Mutating a nanobody against a Streptomyces PDZ domain-containing protein

Our target comes from a PDZ domain-containing protein of Streptomyces sp. MZ04: MARPALGVEAVDAPGGPGALLVGVHSPGPGHTAGLVRGDVLLAFGKTRIGSAKGLAAAVAAAEPGRSVTLTVRHESGDRQFLSATPGFVT

Our starting binder is this nanobody: QVQLVESGGGLVQSGDSLRLSCTASGRISFLDYVGWYRQAPGKRRELVADIDDGGGTVYADSVKGRFTISRDNTKDTVYLQMNSLKPEDTAVYYCNALSIEGPGQYWGKGTQVTVSS

The two are predicted to dock like this:
């Protein structure tokens, strides 16, 4: 049974909404999409991400192999849209 | 399309205050994030302050306690109150807005802030 995965480790973003990435597995869908450690994930598709738990839930609800737009704020403060395709885990 | 217009920049002395405004014009849309960025000559643009549609805020460490971002949805305007200004705050200040739904990211043309010692 395959489960969707983004290949990231996250905690709640300090001082604001979002999921702070503390790890990005390489290889993996997050790494391929351009996610790096220190990014704050603000949205997964059209779902606003307020916490690490919220990110995990949004990823779990995704269809593996289907592209999704990520909204991130980089450590520099710049915001970007990225495209990720969540993978499978067993 | 969202157009962003900044105002309130100028030349001031160290220790003074200024208030910047960023007004959305053209298409009216719900913006998820609106923030202020600044760029000094020869430096990279950096985030100063950001506010989301729920009132959550983020500040650069260099401005915490001195700058306050706020949002007035009735005027489609975001403000940056800048107190205790320092020469290091001298930069062009840009408004930036982001819509998750659109999706889209929009920039203003910037307003100059110059702080003399």
């Amino acid at each position: 049974m395959a489960r969707p995965a983004l290949g990231v480790e996250a905690v709640d973003a300090p001082g604001g909404p979002g999921a702070l990435l503390v790890g990005v597995h390489s290889p993996g869908p997050g790494h391929t999409a351009g996610l790096v450690r220190g990014d704050v994930l603000l949205a997964f598709g059209k779902t606003r991400i307020g916490s690490a738990k919220g990110l995990a839930a949004a990823v779990a609800a995704a269809e593996p192999g289907r592209s999704v737009t990520l909204t991130v704020r980089h450590e520099s403060g710049d915001r970007q849209f990225l495209s990720a395709t969540p993978g499978f885990v067993t | 399309q969202v157009q962003l217009v900044e105002s309130g920049g100028g030349l001031v002395q160290s220790g003074d205050s200024l208030r910047l405004s960023c007004t959305a014009s053209g298409r009216i849309s719900f913006l998820d994030y609106v923030g202020w960025y600044r760029q000094a000559p020869g430096k990279r643009r950096e985030l100063v302050a950001d506010i989301d549609d729920g009132g959550g805020t983020v500040y650069a460490d260099s401005v915490k306690g001195r700058f306050t971002i706020s949002r007035d949805n009735t005027k489609d305007t975001v403000y940056l109150q800048m107190n205790s200004l320092k020469p290091e705050d001298t930069a062009v200040y840009y408004c930036n807005a982001l819509s998750i739904e659109g999706p889209g990211q929009y920039w203003g043309k910037g307003t100059q802030v110059t702080v003399s010692s």

The site combines the target's basic Lys46, Arg48, Arg73 and Arg79 with its nonpolar Leu42, Ala43 and Phe81. Numbering is sequential along each chain, with no antibody scheme. Every structure and binding effect here is computed, not measured. We compare each mutant with the parent sequence, the best design so far.

We begin with Asp50→Pro and Ile100→Val. In CDR2, Asp50 forms salt bridges with target Arg73 and Arg79; in CDR3, Ile100 rests against target Ala43 and Lys46. The prediction is a far worse binder, with no reliable placement on the target. Lost charge pairing, a constrained backbone or thinner packing could each be responsible.

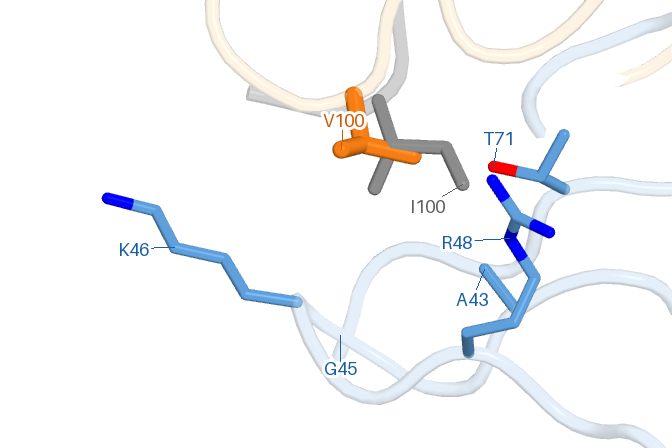
Ile100→Val overlaid on the parent pose, with the old side chain gray, the new one orange, and target Ala43, Gly45, Lys46, Arg48 and Thr71 blue. The close-ups each come from a single predicted structure, whose polar contacts are dashed; the discussion ignores those that don't recur across predictions.

Now take Tyr33→Glu and Gln105→Glu. Tyr33, in CDR1, lies against target Leu42 and Arg48, while Gln105, in CDR3, hydrogen-bonds to the backbone of target Arg79. Should we make both, recognition is predicted to deteriorate sharply. No dependable complex emerges, so extra negative charge apparently does not suffice for this basic site.

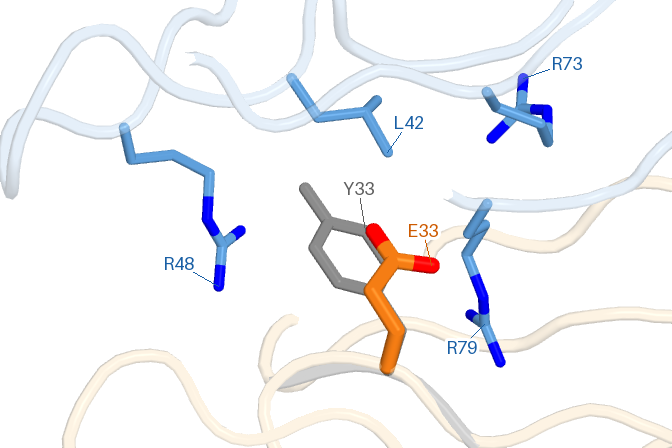
Tyr33→Glu overlaid on the parent pose, with target Leu42, Arg48, Arg73 and Arg79.

Tyr33→Gln changes only the ring that meets target Leu42 and Arg48. Predicted affinity is severely compromised, and the binding geometry is uncertain. A flexible polar amide probably cannot cover the leucine as a ring does.

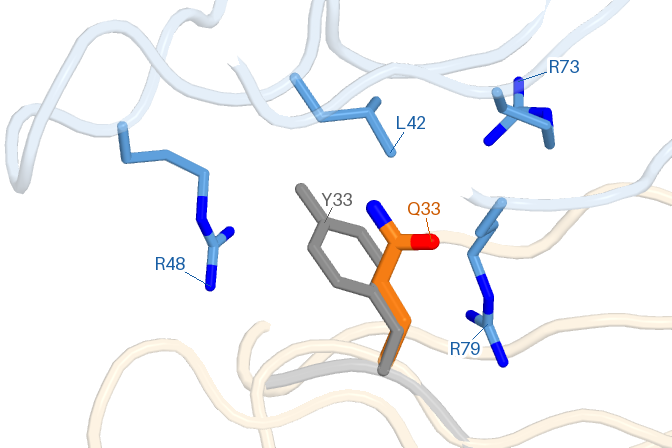
Tyr33→Gln overlaid on the parent pose, with target Leu42, Arg48, Arg73 and Arg79.

Next, Tyr33→Arg replaces that ring alongside Asn96→Ser, which removes a CDR3 amide hydrogen-bonded to target Arg79. With these introduced, computed affinity falls steeply, leaving no trustworthy structure. Repulsion from the target's arginines is plausible, but we cannot separate the two mutations.

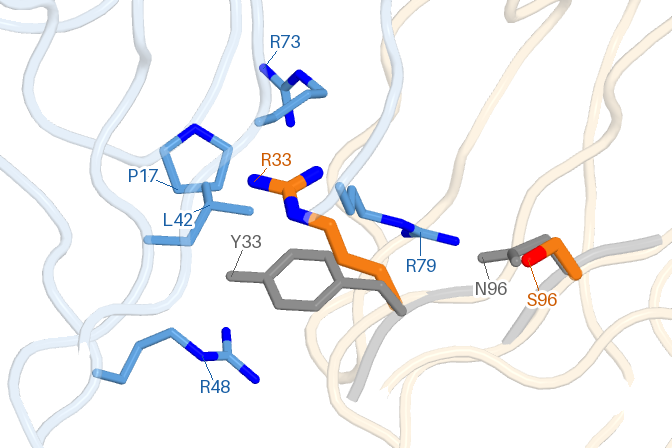
Tyr33→Arg and Asn96→Ser overlaid on the parent pose, with target Pro17, Leu42, Arg48, Arg73 and Arg79.

Tyr33→His and Asn96→Leu alter the same contacts with target Leu42, Arg48 and Arg79. This is modelled as a much worse binder, without a settled orientation. Histidine may be too small and polar, and leucine's side chain cannot hydrogen-bond.

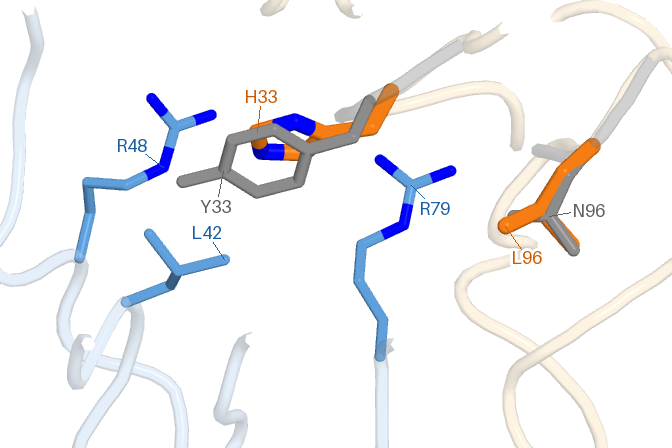
Tyr33→His and Asn96→Leu overlaid on the parent pose, with target Leu42, Arg48 and Arg79.

Asp32→Glu lengthens a CDR1 acid paired with target Arg48, while Gln105→Tyr replaces the amide bonded to target Arg79's backbone. Should both be made, we expect recognition to deteriorate greatly. The contacts cannot be read reliably, though either larger side chain might upset a closely spaced polar interaction.

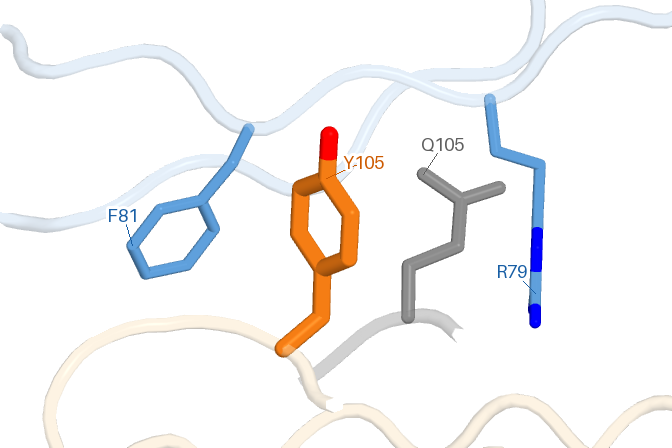
Gln105→Tyr with target Arg79 and Phe81.

Tyr33→Asp, alone, puts a short acid where the ring meets target Leu42 and Arg48. Computed affinity is badly compromised, and no convincing arrangement appears. Any attraction to the arginine seems unable to repay the lost packing.

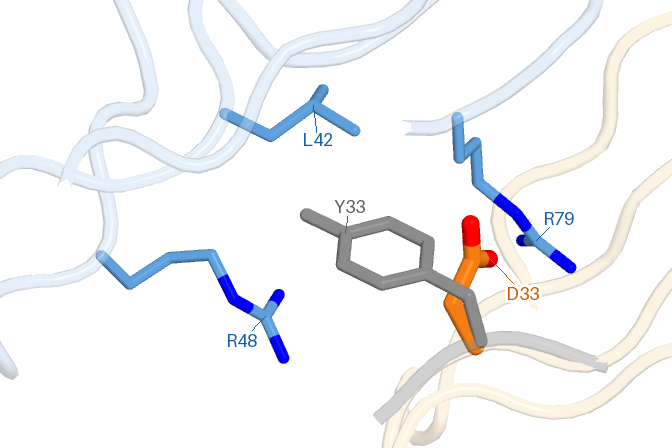
Tyr33→Asp overlaid on the parent pose, with target Leu42, Arg48 and Arg79.

Glu101→Gly removes a CDR3 side chain that lies along target Lys46 and forms a salt bridge with it. With glycine introduced, predicted affinity falls. Gly101 keeps no steady contact. Binder Gln105 gains packing against target Arg79, but binder Tyr33 and Pro103 lose theirs against target Arg48 and Phe81, respectively. The glutamate may help seat the whole loop.

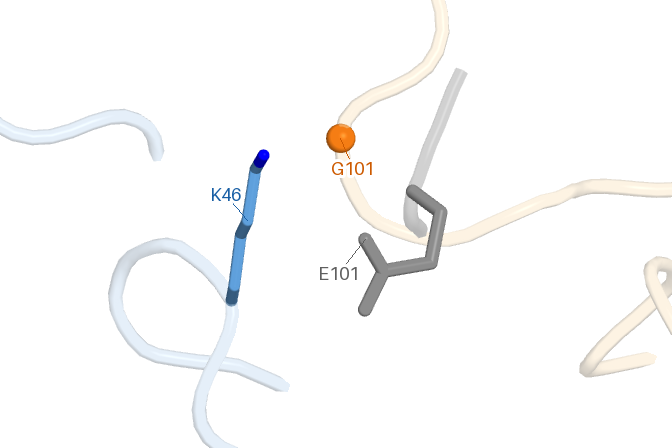
Glu101→Gly with target Lys46.

Consider Val58→Ile in CDR2 and Gly104→Arg in CDR3, where the old residues graze target Arg73 and Phe81, respectively. The prediction is a neutral change. Both contacts stay faint, and Ile58 also brushes target Gly15, probably too lightly to matter.

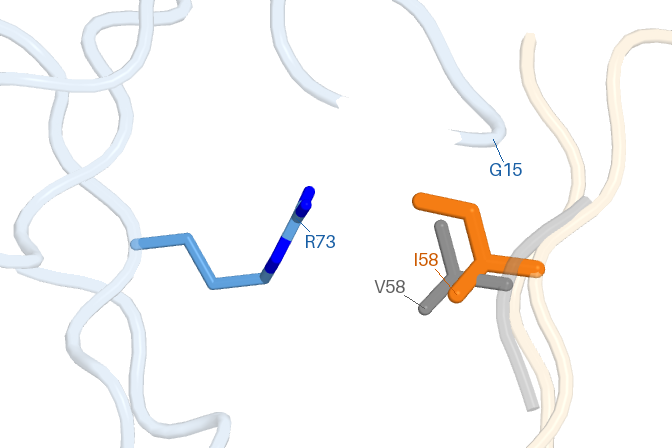
Val58→Ile with target Gly15 and Arg73.

Ile100→Glu puts a charge where isoleucine meets target Ala43 and Lys46. Should we make it, modelled recognition will deteriorate sharply, with no credible docking. This spot probably needs nonpolar contact with the alanine and the lysine's hydrocarbon stem. Our parent sequence is still the starting design.

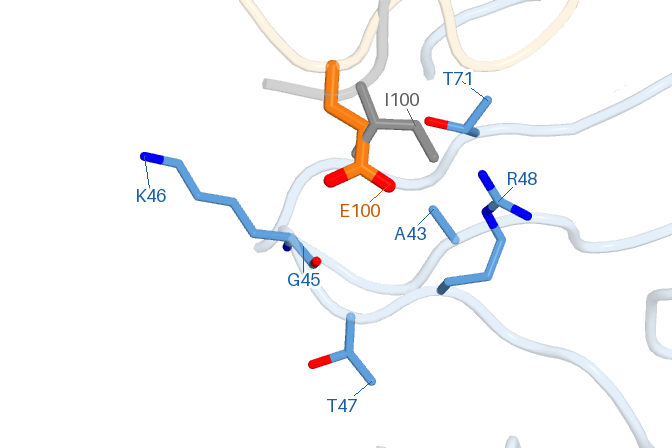
Ile100→Glu overlaid on the parent pose, with target Ala43, Gly45, Lys46, Thr47, Arg48 and Thr71.

Asp53→Ser removes a CDR2 salt bridge to target Arg48, and Gly104→Lys adds a side chain where glycine skims target Phe81. Predicted affinity is improved, and this mutant becomes the parent sequence. Ser53 hydrogen-bonds to Arg48, while Lys104 hardly engages Phe81. Binder Gln105 now leans on Phe81, and binder Tyr33 loses its packing against Arg48. A small neutral partner may suit the arginine here, but neither mutation can take sole credit.

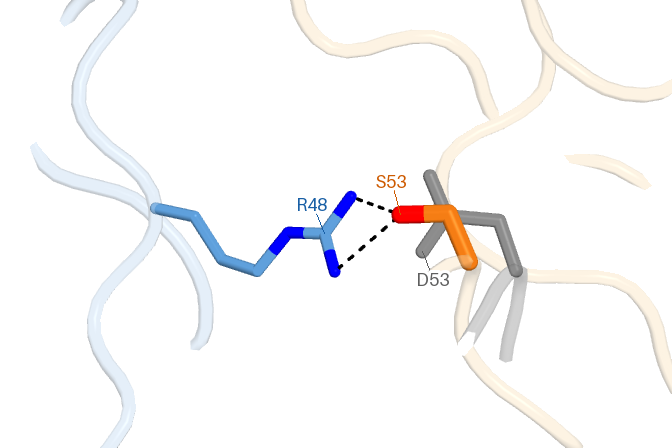
Asp53→Ser with target Arg48.

Next come Gly54→Asp in CDR2, where glycine just reaches target Arg48, and Pro103→Glu in CDR3, where proline sits against target Phe81. With both introduced, computed affinity rises, and we carry them forward. Asp54 forms a salt bridge with Arg48. Glu103 keeps the Phe81 contact and adds packing and a hydrogen bond to target Thr69. Together these gains appear to outweigh losing binder Gln105's packing against Phe81 and a hydrogen bond from binder Tyr33 to target Leu42's backbone.

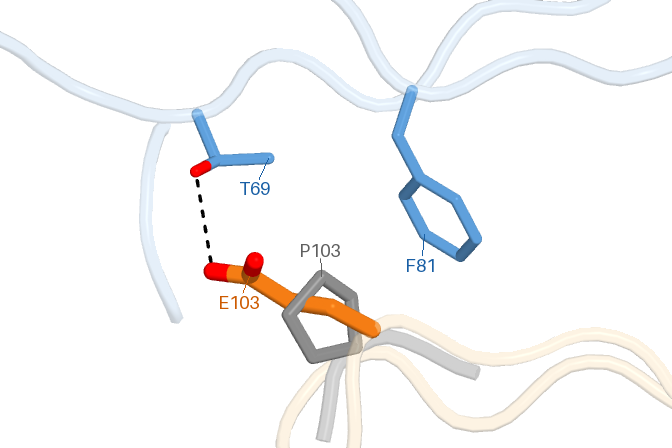
Pro103→Glu with target Thr69 and Phe81.

Thr57→Met changes a CDR2 residue that brushes target Gly15 and Gly16. It is predicted to be about neutral, so we leave it behind. Met57 additionally grazes target Pro17. Binder Tyr33 recovers its bond to target Leu42 and its packing against target Arg48, but binder Asp32 loses its Arg48 salt bridge and framework Leu47 its packing against target Gly77. These shifts may cancel.

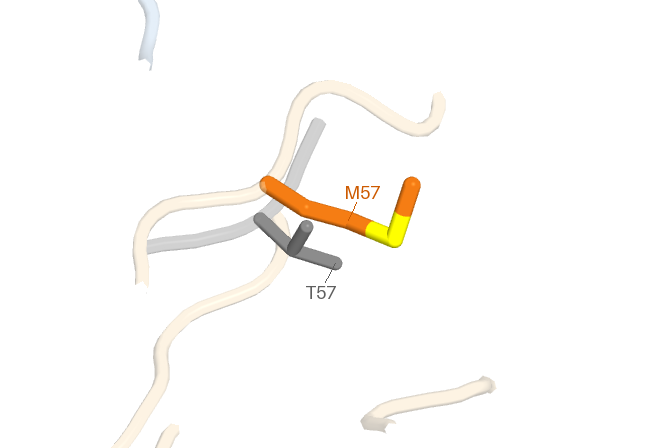
Thr57→Met, with no target residue close enough to draw.

Gly35→Trp enlarges a CDR1 residue lightly touching target Arg79, while Ile100→Met replaces the branched chain now resting against target Ala43, Lys46 and Arg48. Should both be made, predicted recognition will deteriorate severely. No well-defined complex results. Tryptophan may crowd the interface, or flexible methionine may fit less snugly.

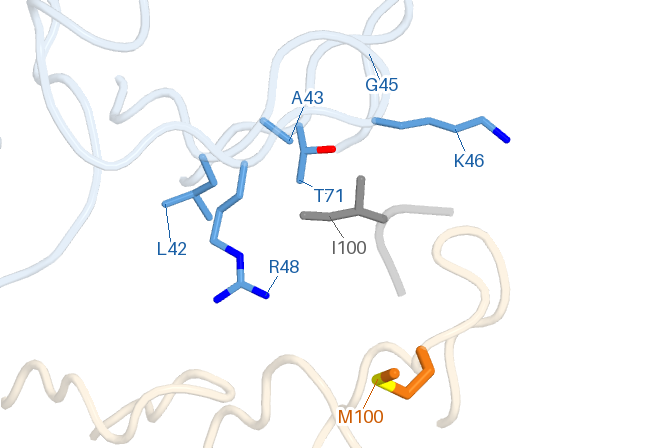
Ile100→Met overlaid on the parent pose, with target Leu42, Ala43, Gly45, Lys46, Arg48 and Thr71.

Ser53→Gln lengthens the residue hydrogen-bonded to target Arg48. Modelled affinity is essentially unaltered, and serine stays. Gln53 only skims the arginine, but binder Tyr33 settles against it again, perhaps compensating.

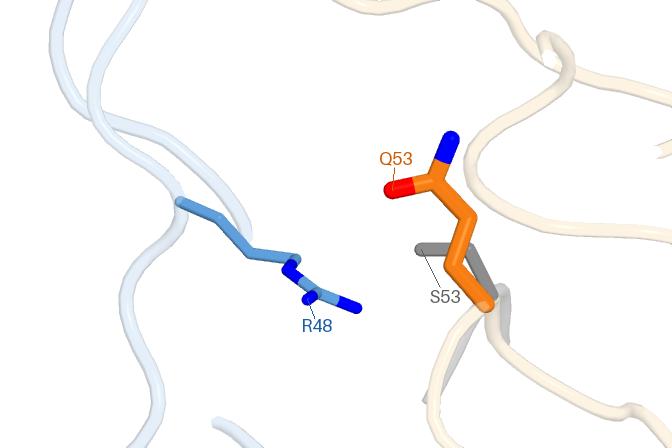
Ser53→Gln with target Arg48.

Tyr33→Phe removes the hydroxyl from the ring on target Leu42, and Ala97→Val enlarges a CDR3 residue grazing target Arg79. With these introduced, predicted affinity holds steady, and the parent sequence stands. Phe33 covers target Leu42 and Arg48, Val97 remains marginal, and framework Tyr37 gains a hydrogen bond to Arg79. Given the polar replacements we saw earlier, the largely nonpolar ring probably matters more than its hydroxyl.

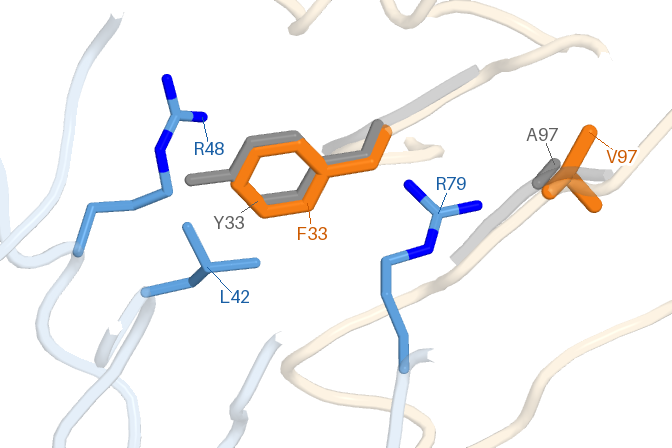
Tyr33→Phe and Ala97→Val with target Leu42, Arg48 and Arg79.

Asp52→Asn neutralizes a CDR2 acid in faint contact with target Pro17 and Arg48. The prediction is a better binder, which becomes the parent sequence. Asn52 brushes only Pro17. Binder Tyr33 regains its hydrogen bond to target Leu42's backbone, while binder Leu47 loses its packing against target Gly77. The mutated residue's own contacts do not explain the gain.

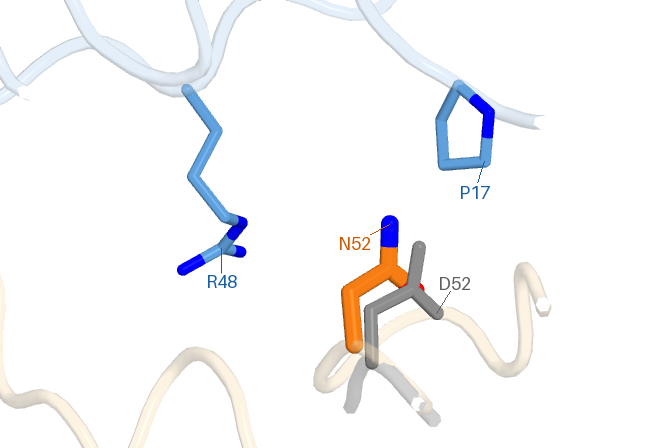
Asp52→Asn with target Pro17 and Arg48.

Ser53→Gly removes the hydroxyl bonded to target Arg48, and Leu98→Gln replaces a CDR3 leucine nestled among target Thr71, Arg79 and Phe81. Should we make both, recognition is expected to deteriorate greatly. Gly53 scarcely reaches Arg48. Gln98 still meets Arg79 and Phe81, even hydrogen-bonding to the arginine, but loses Thr71. Binder Ile100 and Gln105 lose packing against Arg48 and Arg79, respectively, although binder Tyr33, Leu47 and Asp50 gain contacts. Burying a polar amide may be costly, but the glycine could also contribute.

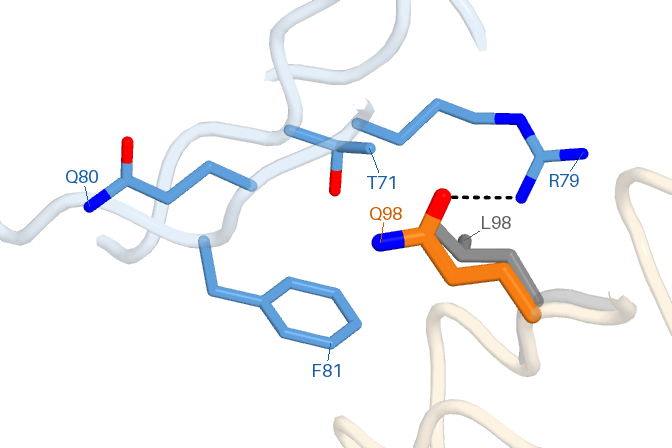
Leu98→Gln with target Thr71, Arg79, Gln80 and Phe81.

The best design overall carries Asp52→Asn, Asp53→Ser, Gly54→Asp, Pro103→Glu and Gly104→Lys, and is predicted to bind far better than the start: QVQLVESGGGLVQSGDSLRLSCTASGRISFLDYVGWYRQAPGKRRELVADINSDGGTVYADSVKGRFTISRDNTKDTVYLQMNSLKPEDTAVYYCNALSIEGEKQYWGKGTQVTVSS

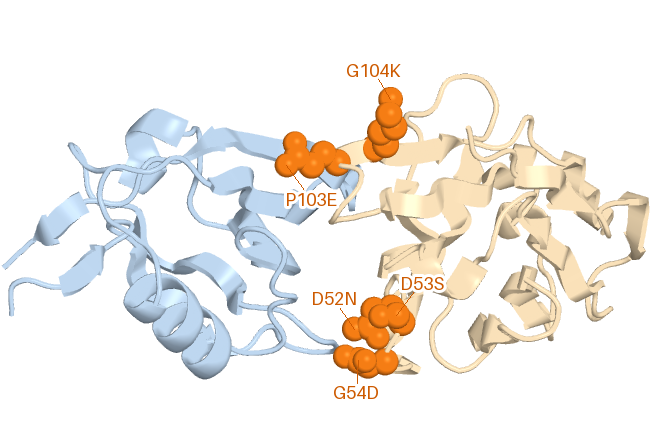
The whole final complex, with the target pale blue, the binder pale orange and side chains that differ from the start as orange spheres.

So what does this target want? The predictions favor a nonpolar core: tyrosine or phenylalanine at binder position 33 against target Leu42, isoleucine at 100 against target Ala43, Lys46 and Arg48, and probably leucine at 98 among target Thr71, Arg79 and Phe81.

Around that core, they favor acids with definite partners. Binder Asp32 and Asp54 pair with target Arg48, binder Asp50 with target Arg79, and binder Glu101 with target Lys46, while binder Glu103 hydrogen-bonds to target Thr69. The binder's Tyr37, Ser53, Asn96 and Gln105 supply further hydrogen bonds, and neutral asparagine is preferred to aspartate at 52.

The predictions argue against replacing the ring at 33 with a polar or charged side chain, putting an acid at 100, or stripping away Glu101. Proline at 50, tryptophan at 35 and glutamine at 98 are also suspect, though each appears only alongside another mutation. Even at this basic site, the favored designs keep their nonpolar packing and place negative charge around it.